Designing a minibinder against ribosomal protein bS6

The target is small ribosomal subunit protein bS6 from a Zixibacteria bacterium: MEQKEVIGGEKLRIYETIFVLDPSLDEHAIQKEIEKVEQLIINHQGRIIKNEKWGMKKFAYPIKKKLQGYYTLVYFEGAGNIPTELERSYELNESCLRYLTVVSEEKGKQPEGEENKEVVKTNASPSE

The starting binder has 63 residues: QRRMREIVRRALEQAERELEAGRVTPRAKRNLRFILEIFEEEADDDDPDLIMARSLANKYLPQ

Predicted complex (target, then binder):
Amino acid sequence: MEQKEVIGGEKLRIYETIFVLDPSLDEHAIQKEIEKVEQLIINHQGRIIKNEKWGMKKFAYPIKKKLQGYYTLVYFEGAGNIPTELERSYELNESCLRYLTVVSEEKGKQPEGEENKEVVKTNASPSE
Amino acid sequence: QRRMREIVRRALEQAERELEAGRVTPRAKRNLRFILEIFEEEADDDDPDLIMARSLANKYLPQ
Repeated sequence: MEQKEVIGGEKLRIYETIFVLDPSLDEHAIQKEIEKVEQLIINHQGRIIKNEKWGMKKFAYPIKKKLQGYYTLVYFEGAGNIPTELERSYELNESCLRYLTVVSEEKGKQPEGEENKEVVKTNASPSE
Repeated sequence: QRRMREIVRRALEQAERELEAGRVTPRAKRNLRFILEIFEEEADDDDPDLIMARSLANKYLPQ
């Protein structure tokens, strides 16, 4: 009665990664950081399902002397090593204040993305 | 907003499983801190998710 998607030799999962950027970055720097995250996922054969720019949100208390940060969510499908690679990148990034990557259990949707993403992949113009 | 709460709630359950299985890693601890901060900002003190996050933090994040 269950229809689980099993593809290829590696188990694919849907992940959600939230990362919070230093509010002192200008818009071009923020876009560069977001593209860096998405490109890392793609480079590891992941597939971007959706991203959401939540924008600036205030913290309950200062984090690294900041009162707010720029929140972004990226949904993606990929192999289990991608979260580790993302965290390594976030740790090396002085502009990344906080991050969270979690396994999503919403496999019932069509994660293979026939409905979306032609804009992000083809016309994403990296600034700089 | 509700989407972030749902994501973070799932992350809380995942962190609980990893920590209780003995996989007390820096990653699990950092995730737990982020989770706790979100619920501290958005949930009332009687929210079951906040209570669980605080309990895990007391157990695995000593200070």

The site is a face of the target's β-sheet, bordered by a helix and loops. The binder's first helix lies over target Glu16, Trp54, Leu73 and Val102. Its second runs from target Glu87, past Tyr99, Leu100 and Arg98, to the loop holding Phe59, Ala60 and Tyr61. All structures and binding effects here are computed, and none is measured. Each candidate carries mutations to the current lead, the best binder so far, and is compared with it.

1. Alanine in place of Glu37 is expected to help. This glutamate, on the binder's second helix, forms a salt bridge with target Arg98, whereas alanine only grazes Arg98 and Tyr61. Binder Ile38 also comes to rest against target Tyr71. Perhaps the long side chain fits poorly enough to offset its favorable charge. The mutation is carried forward.

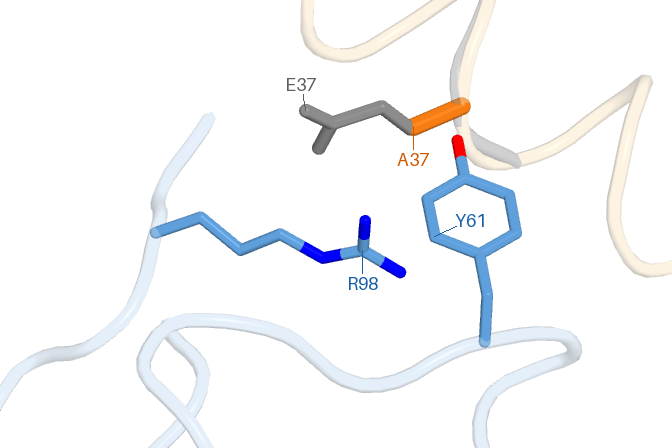
Alanine in place of Glu37 near target Tyr61 and Arg98, with the old binder overlaid on the new pose; the old side chain is gray, the new one orange and target residues blue. Throughout, dashed lines are the polar contacts of just the one model drawn; a bond that most other predictions lack is treated as absent in the text.

2. Aspartate in place of Ala37, with glycine in place of Asp46, is predicted to be advantageous. Aspartate restores the salt bridge to target Arg98, and both packs against and hydrogen bonds to target Tyr61. Binder loop position 46 has no lasting target contact either way, while links to target Val102 and Glu105 lapse. A short acid plausibly suits position 37, though neither mutation is tested alone. Both enter the current lead.

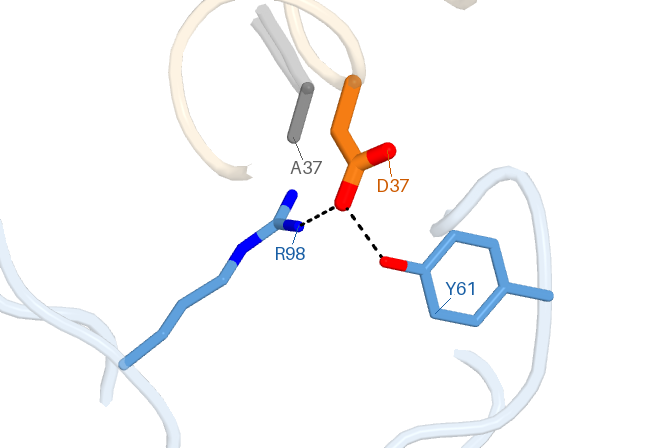
Aspartate in place of Ala37, with target Tyr61 and Arg98.

3. Glutamate in place of Arg33 and arginine in place of Glu41 are together expected to hurt. Binder Glu41 packs on target Phe59 and Ala60, hydrogen bonds to the Ala60 backbone and pairs with Arg98. Arginine reaches the backbone of target Lys58 instead, bringing its positive charge close to Lys57. The new Glu33 pairs with target Arg98, but binder Asp37 loses its hydrogen bond to Tyr61.

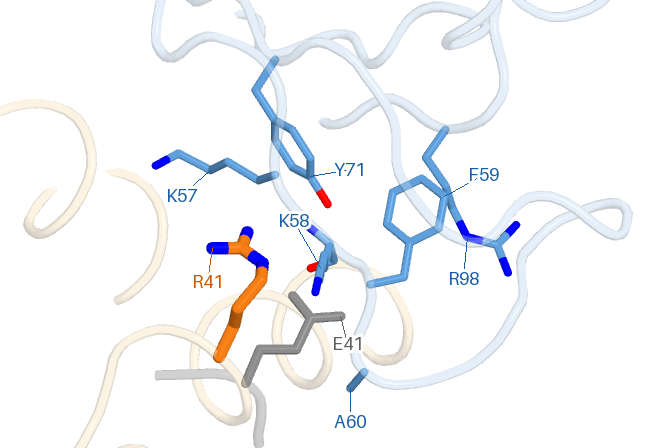
Arginine in place of Glu41, with target Lys57, Lys58, Phe59, Ala60 and Arg98.

4. Asparagine in place of Gln1, glutamate in place of Gln14, aspartate in place of Asn31 and glutamine in place of Asp37 are predicted to be damaging as a set. Position 14 loses its hydrogen bond to the target's Val103 backbone. Neutral Gln37 gives up the salt bridge with target Arg98 and hydrogen bonds to Tyr71 rather than Tyr61. Positions 1 and 31 keep their contacts, so the other two are likelier causes.

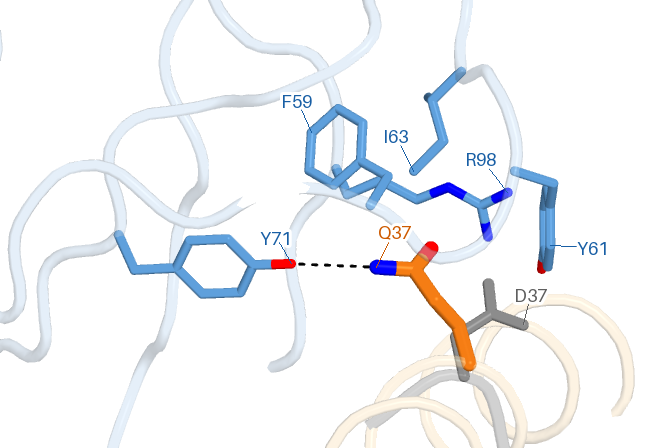
Glutamine in place of Asp37, with target Tyr61, Tyr71 and Arg98.

5. Phenylalanine in place of Asn31 is expected to hurt badly. The asparagine, on the binder's second helix, rests against target Leu100. An aromatic ring might seem a good partner for leucine, yet the candidate cannot be placed reliably on the target. Crowding is a reasonable guess, although there are no new contacts to confirm it.

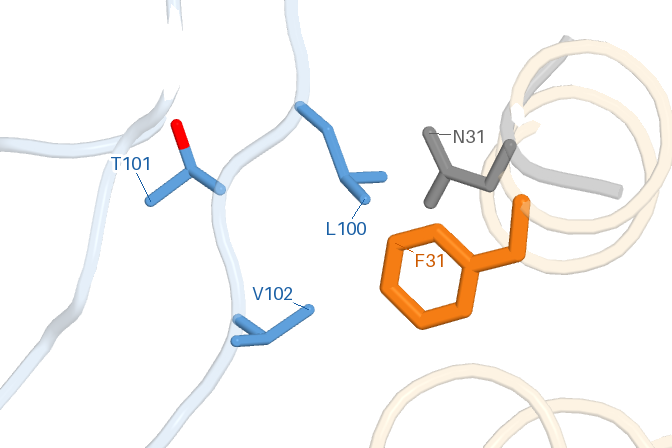
Phenylalanine in place of Asn31, with target Leu100, Thr101 and Val102.

6. Phenylalanine in place of Met4 is predicted to be very damaging. The methionine, early in the binder's first helix, packs against target Trp54, Lys57 and Tyr71. Phenylalanine keeps both aromatic partners and trades Lys57 for Ile18, which hardly explains so large a penalty. A flexible side chain may fit this surface better than a rigid ring.

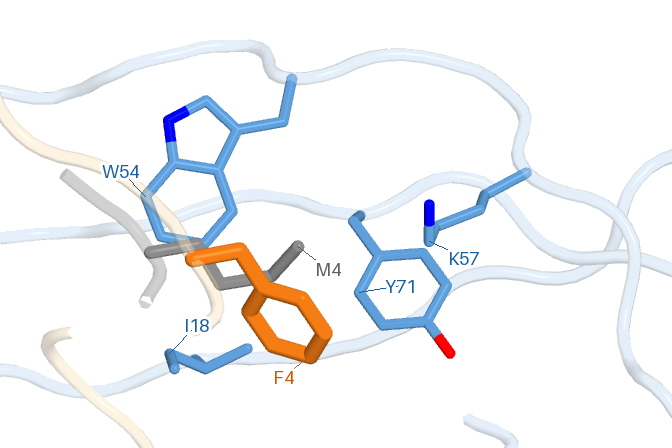
Phenylalanine in place of Met4, with target Ile18, Trp54, Lys57 and Tyr71.

7. Asparagine in place of Arg27, with isoleucine in place of Arg30, is expected to hurt greatly. Both binder arginines form salt bridges with Glu87 on the target's helix, and Arg30 also hydrogen bonds to Tyr99. Asparagine only brushes that helix, while isoleucine packs on Glu87 and Tyr99 without any polar bond. This acidic edge appears to favor long, positive side chains.

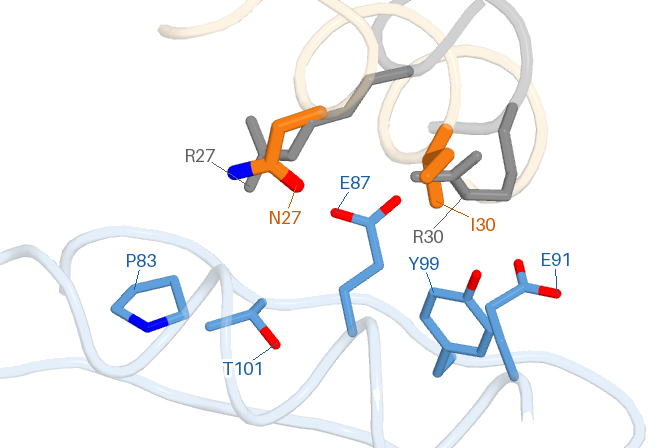
Asparagine in place of Arg27 and isoleucine in place of Arg30, with target Pro83, Glu87, Glu91 and Tyr99.

8. With isoleucine in place of Arg33 and leucine in place of Glu42, the prediction is severe damage. Position 33 is at the margin of the interface with either residue. Leucine still touches target Lys57 but cannot keep the glutamate's salt bridge. Binder Asp37 and Glu41 also stop packing on target Tyr61 and Ala60, respectively, suggesting a looser hold on that loop.

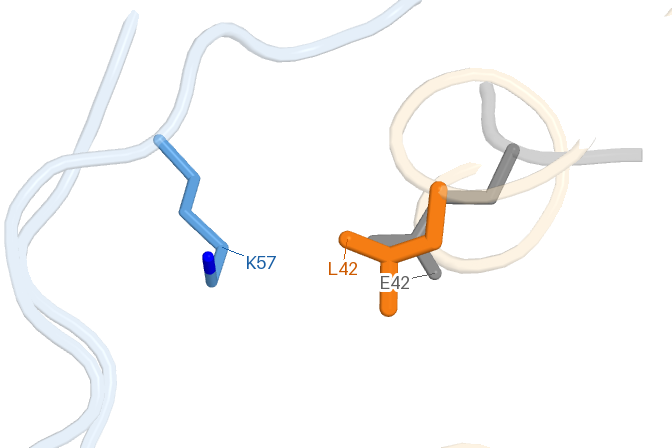
Leucine in place of Glu42, with target Lys57.

9. Asparagine in place of Gln1, arginine in place of Glu6, glycine in place of Ala11 and alanine in place of Ile38 are together expected to help. Arg6 turns a position without lasting contact into a salt bridge with target Glu16, taking over from binder Arg10. Position 1 stays peripheral. The smaller residues at 11 and 38 give up packing on target Leu100 and Tyr71, while binder Ile35 gains Leu100 and binder Arg3 gains Leu73. The helices may settle differently, but no single mutation can be credited. All four join the current lead.

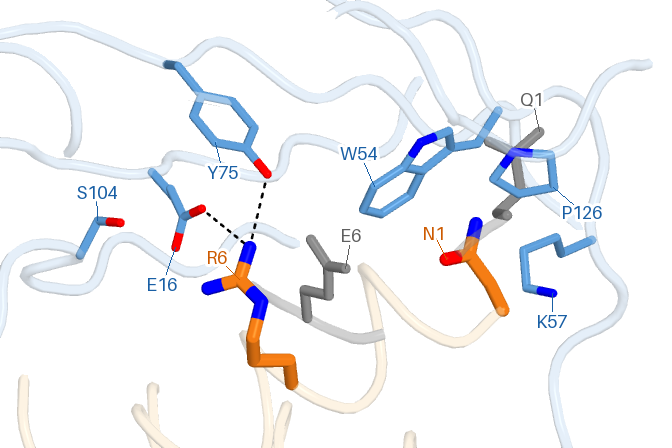
Asparagine in place of Gln1 and arginine in place of Glu6, with target Glu16, Trp54 and Lys57.

10. Glutamate in place of Arg33 and arginine in place of Glu41, now made in this newer lead, are predicted to be damaging. Arg41 again exchanges the glutamate's contacts for a hydrogen bond to the target's Lys58 backbone, and Glu33 only skims target Arg98. Binder Asp37 shifts from target Tyr61 and Arg98 to the Ala60 backbone, so the disturbance spreads beyond the mutated residues.

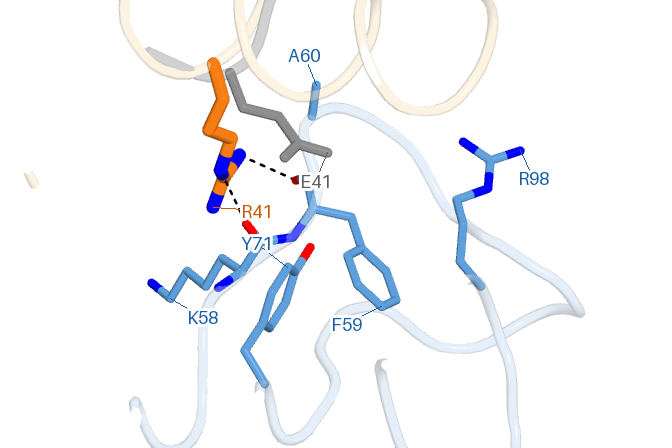
Arginine in place of Glu41, with target Lys58, Phe59, Ala60 and Arg98.

11. Arginine in place of Glu41, on its own, is expected to hurt. The grip on target Phe59, Ala60 and Arg98 gives way to contacts with Lys58 and the like-charged Lys57. Binder Asp37 also loses its hydrogen bond to target Tyr61 and its salt bridge with Arg98. This mutation is therefore enough to disrupt the network, probably because a basic patch suits an acid at position 41.

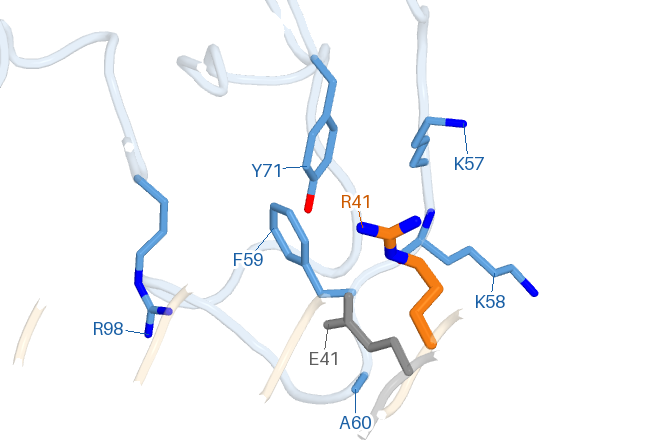
Arginine in place of Glu41, with target Lys57, Lys58, Phe59, Ala60 and Arg98.

12. Tyrosine in place of Arg10, lysine in place of Arg30, glutamate in place of Phe34 and valine in place of Ile35 are predicted to be highly damaging, and no dependable binding arrangement emerges. In the current lead, Arg10 is peripheral, Arg30 bonds to target Glu91 and Tyr99, and Ile35 packs on Leu100. Binder Phe34 sits among target Ile18, Arg98, Tyr99 and Leu100. Putting a charge into that largely hydrophobic patch is a plausible cause, though untested alone.

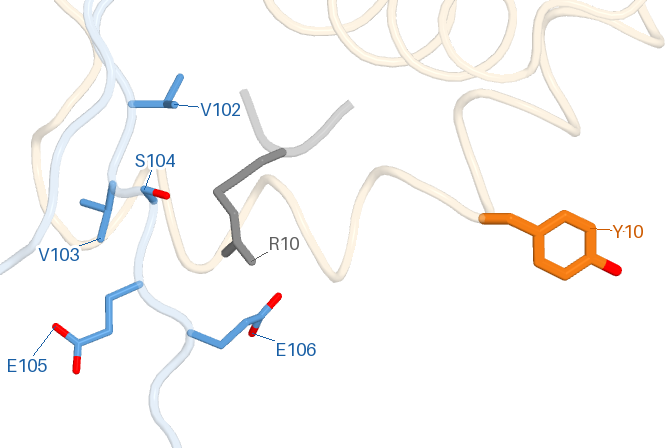
Tyrosine in place of Arg10, overlaid on the earlier design's pose, with target Val102 through Glu106.

13. Glutamate in place of Arg33, by itself, is expected to hurt. The arginine only lightly touches target Tyr61, and the glutamate makes no persistent target contact. Farther away, binder Arg3 loses its packing on target Leu73. These contacts leave the result largely unexplained; one possibility is that another acid near binder Asp37 is unfavorable within the helix.

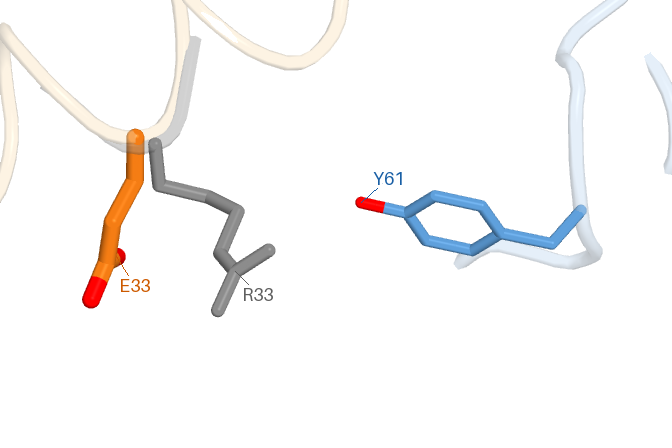
Glutamate in place of Arg33, with target Tyr61.

14. Valine in place of Asn1, asparagine in place of Arg10, isoleucine in place of Gln14 and valine in place of Glu41 are predicted to do major damage. Positions 1, 14 and 41 all fall out of lasting contact, although Asn10 picks up the hydrogen bond to the target's Val103 backbone. The binder shifts, and its Arg27 parts from target Glu87. Branched hydrocarbon side chains cannot replace the polar bonds of Gln14 and Glu41, which probably contributes.

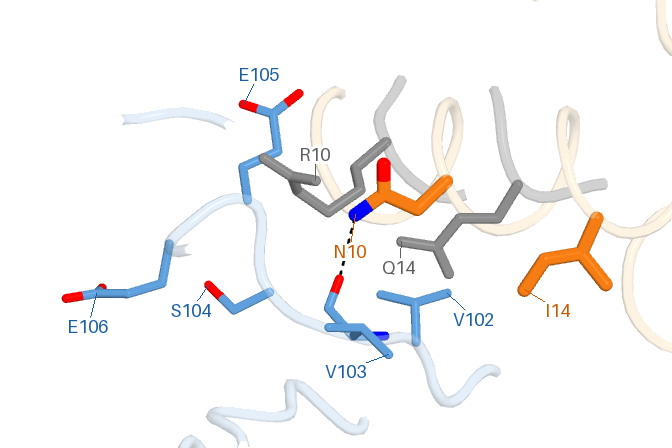
Asparagine in place of Arg10 and isoleucine in place of Gln14, with target Val102 through Glu106.

15. Arginine in place of Gln14, with glutamate in place of Arg33, is expected to hurt substantially. Arg14 loses the hydrogen bond to the target's Val103 backbone and merely grazes Thr101. Glu33 pairs with target Arg98, but binder Asp37 and Glu41 lose their hydrogen bonds to Tyr61 and Ala60. Since Glu33 alone is less harmful in candidate 13, replacing Gln14 appears to add to the penalty.

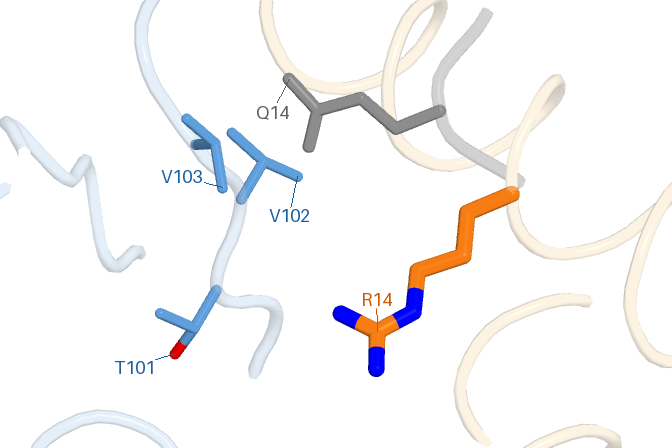
Arginine in place of Gln14, with target Thr101, Val102 and Val103.

16. Lysine in place of Arg10, lysine in place of Arg27, leucine in place of Phe34 and methionine in place of Glu41 are predicted to be severely damaging. No trustworthy pose is found. The lysines preserve charge, but may not reproduce how binder Arg27 reaches both target Glu87 and the Thr101 backbone. Leucine offers less surface than phenylalanine, and methionine cannot form a salt bridge with target Arg98. Their separate effects are unresolved.

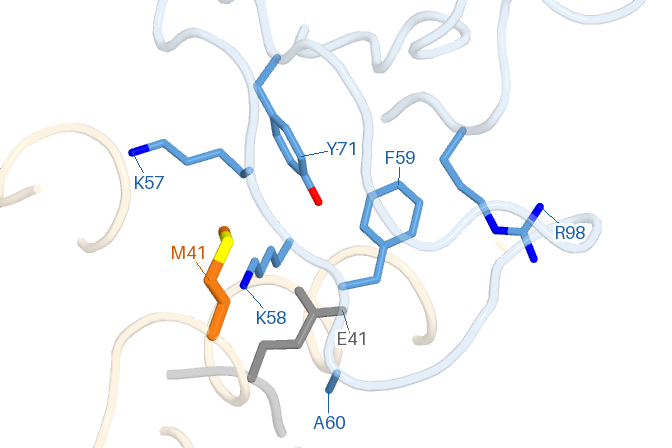
Methionine in place of Glu41, with target Lys57, Phe59, Ala60 and Arg98.

The best design overall is candidate 9, which carries Asn1, Arg6, Gly11, Asp37, Ala38 and Gly46. It is predicted to bind far better than the starting binder, with a confidently modelled interface.

Its sequence is: NRRMRRIVRRGLEQAERELEAGRVTPRAKRNLRFILDAFEEEADDGDPDLIMARSLANKYLPQ

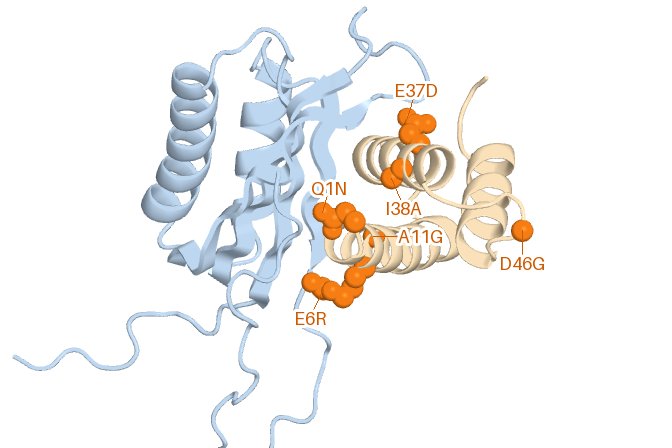
The final complex, with the target pale blue, the binder pale orange and side chains that differ from the start as orange spheres.

For this target, the predictions favor a hydrophobic center flanked by matched charges. Binder Met4 and Ile7 cover the area around target Trp54, while Phe34, Ile35 and the compact Asn31 surround target Leu100. Arginines at binder positions 3, 6, 27 and 30 meet target Glu52, Glu16, Glu87 and Glu91, respectively. The basic patch is best served by a short acid at binder position 37, between target Tyr61 and Arg98, and by glutamates at 41 and 42, facing Arg98 and Lys57. Binder Gln14 supplies a hydrogen bond to the target's Val103 backbone.

The predictions argue against phenylalanine at binder positions 4 and 31, arginine at 41 and glutamate at 33, each tested alone. Less directly, they discourage replacing Gln14 or Phe34, or trading the binder's salt bridges for hydrophobic contact.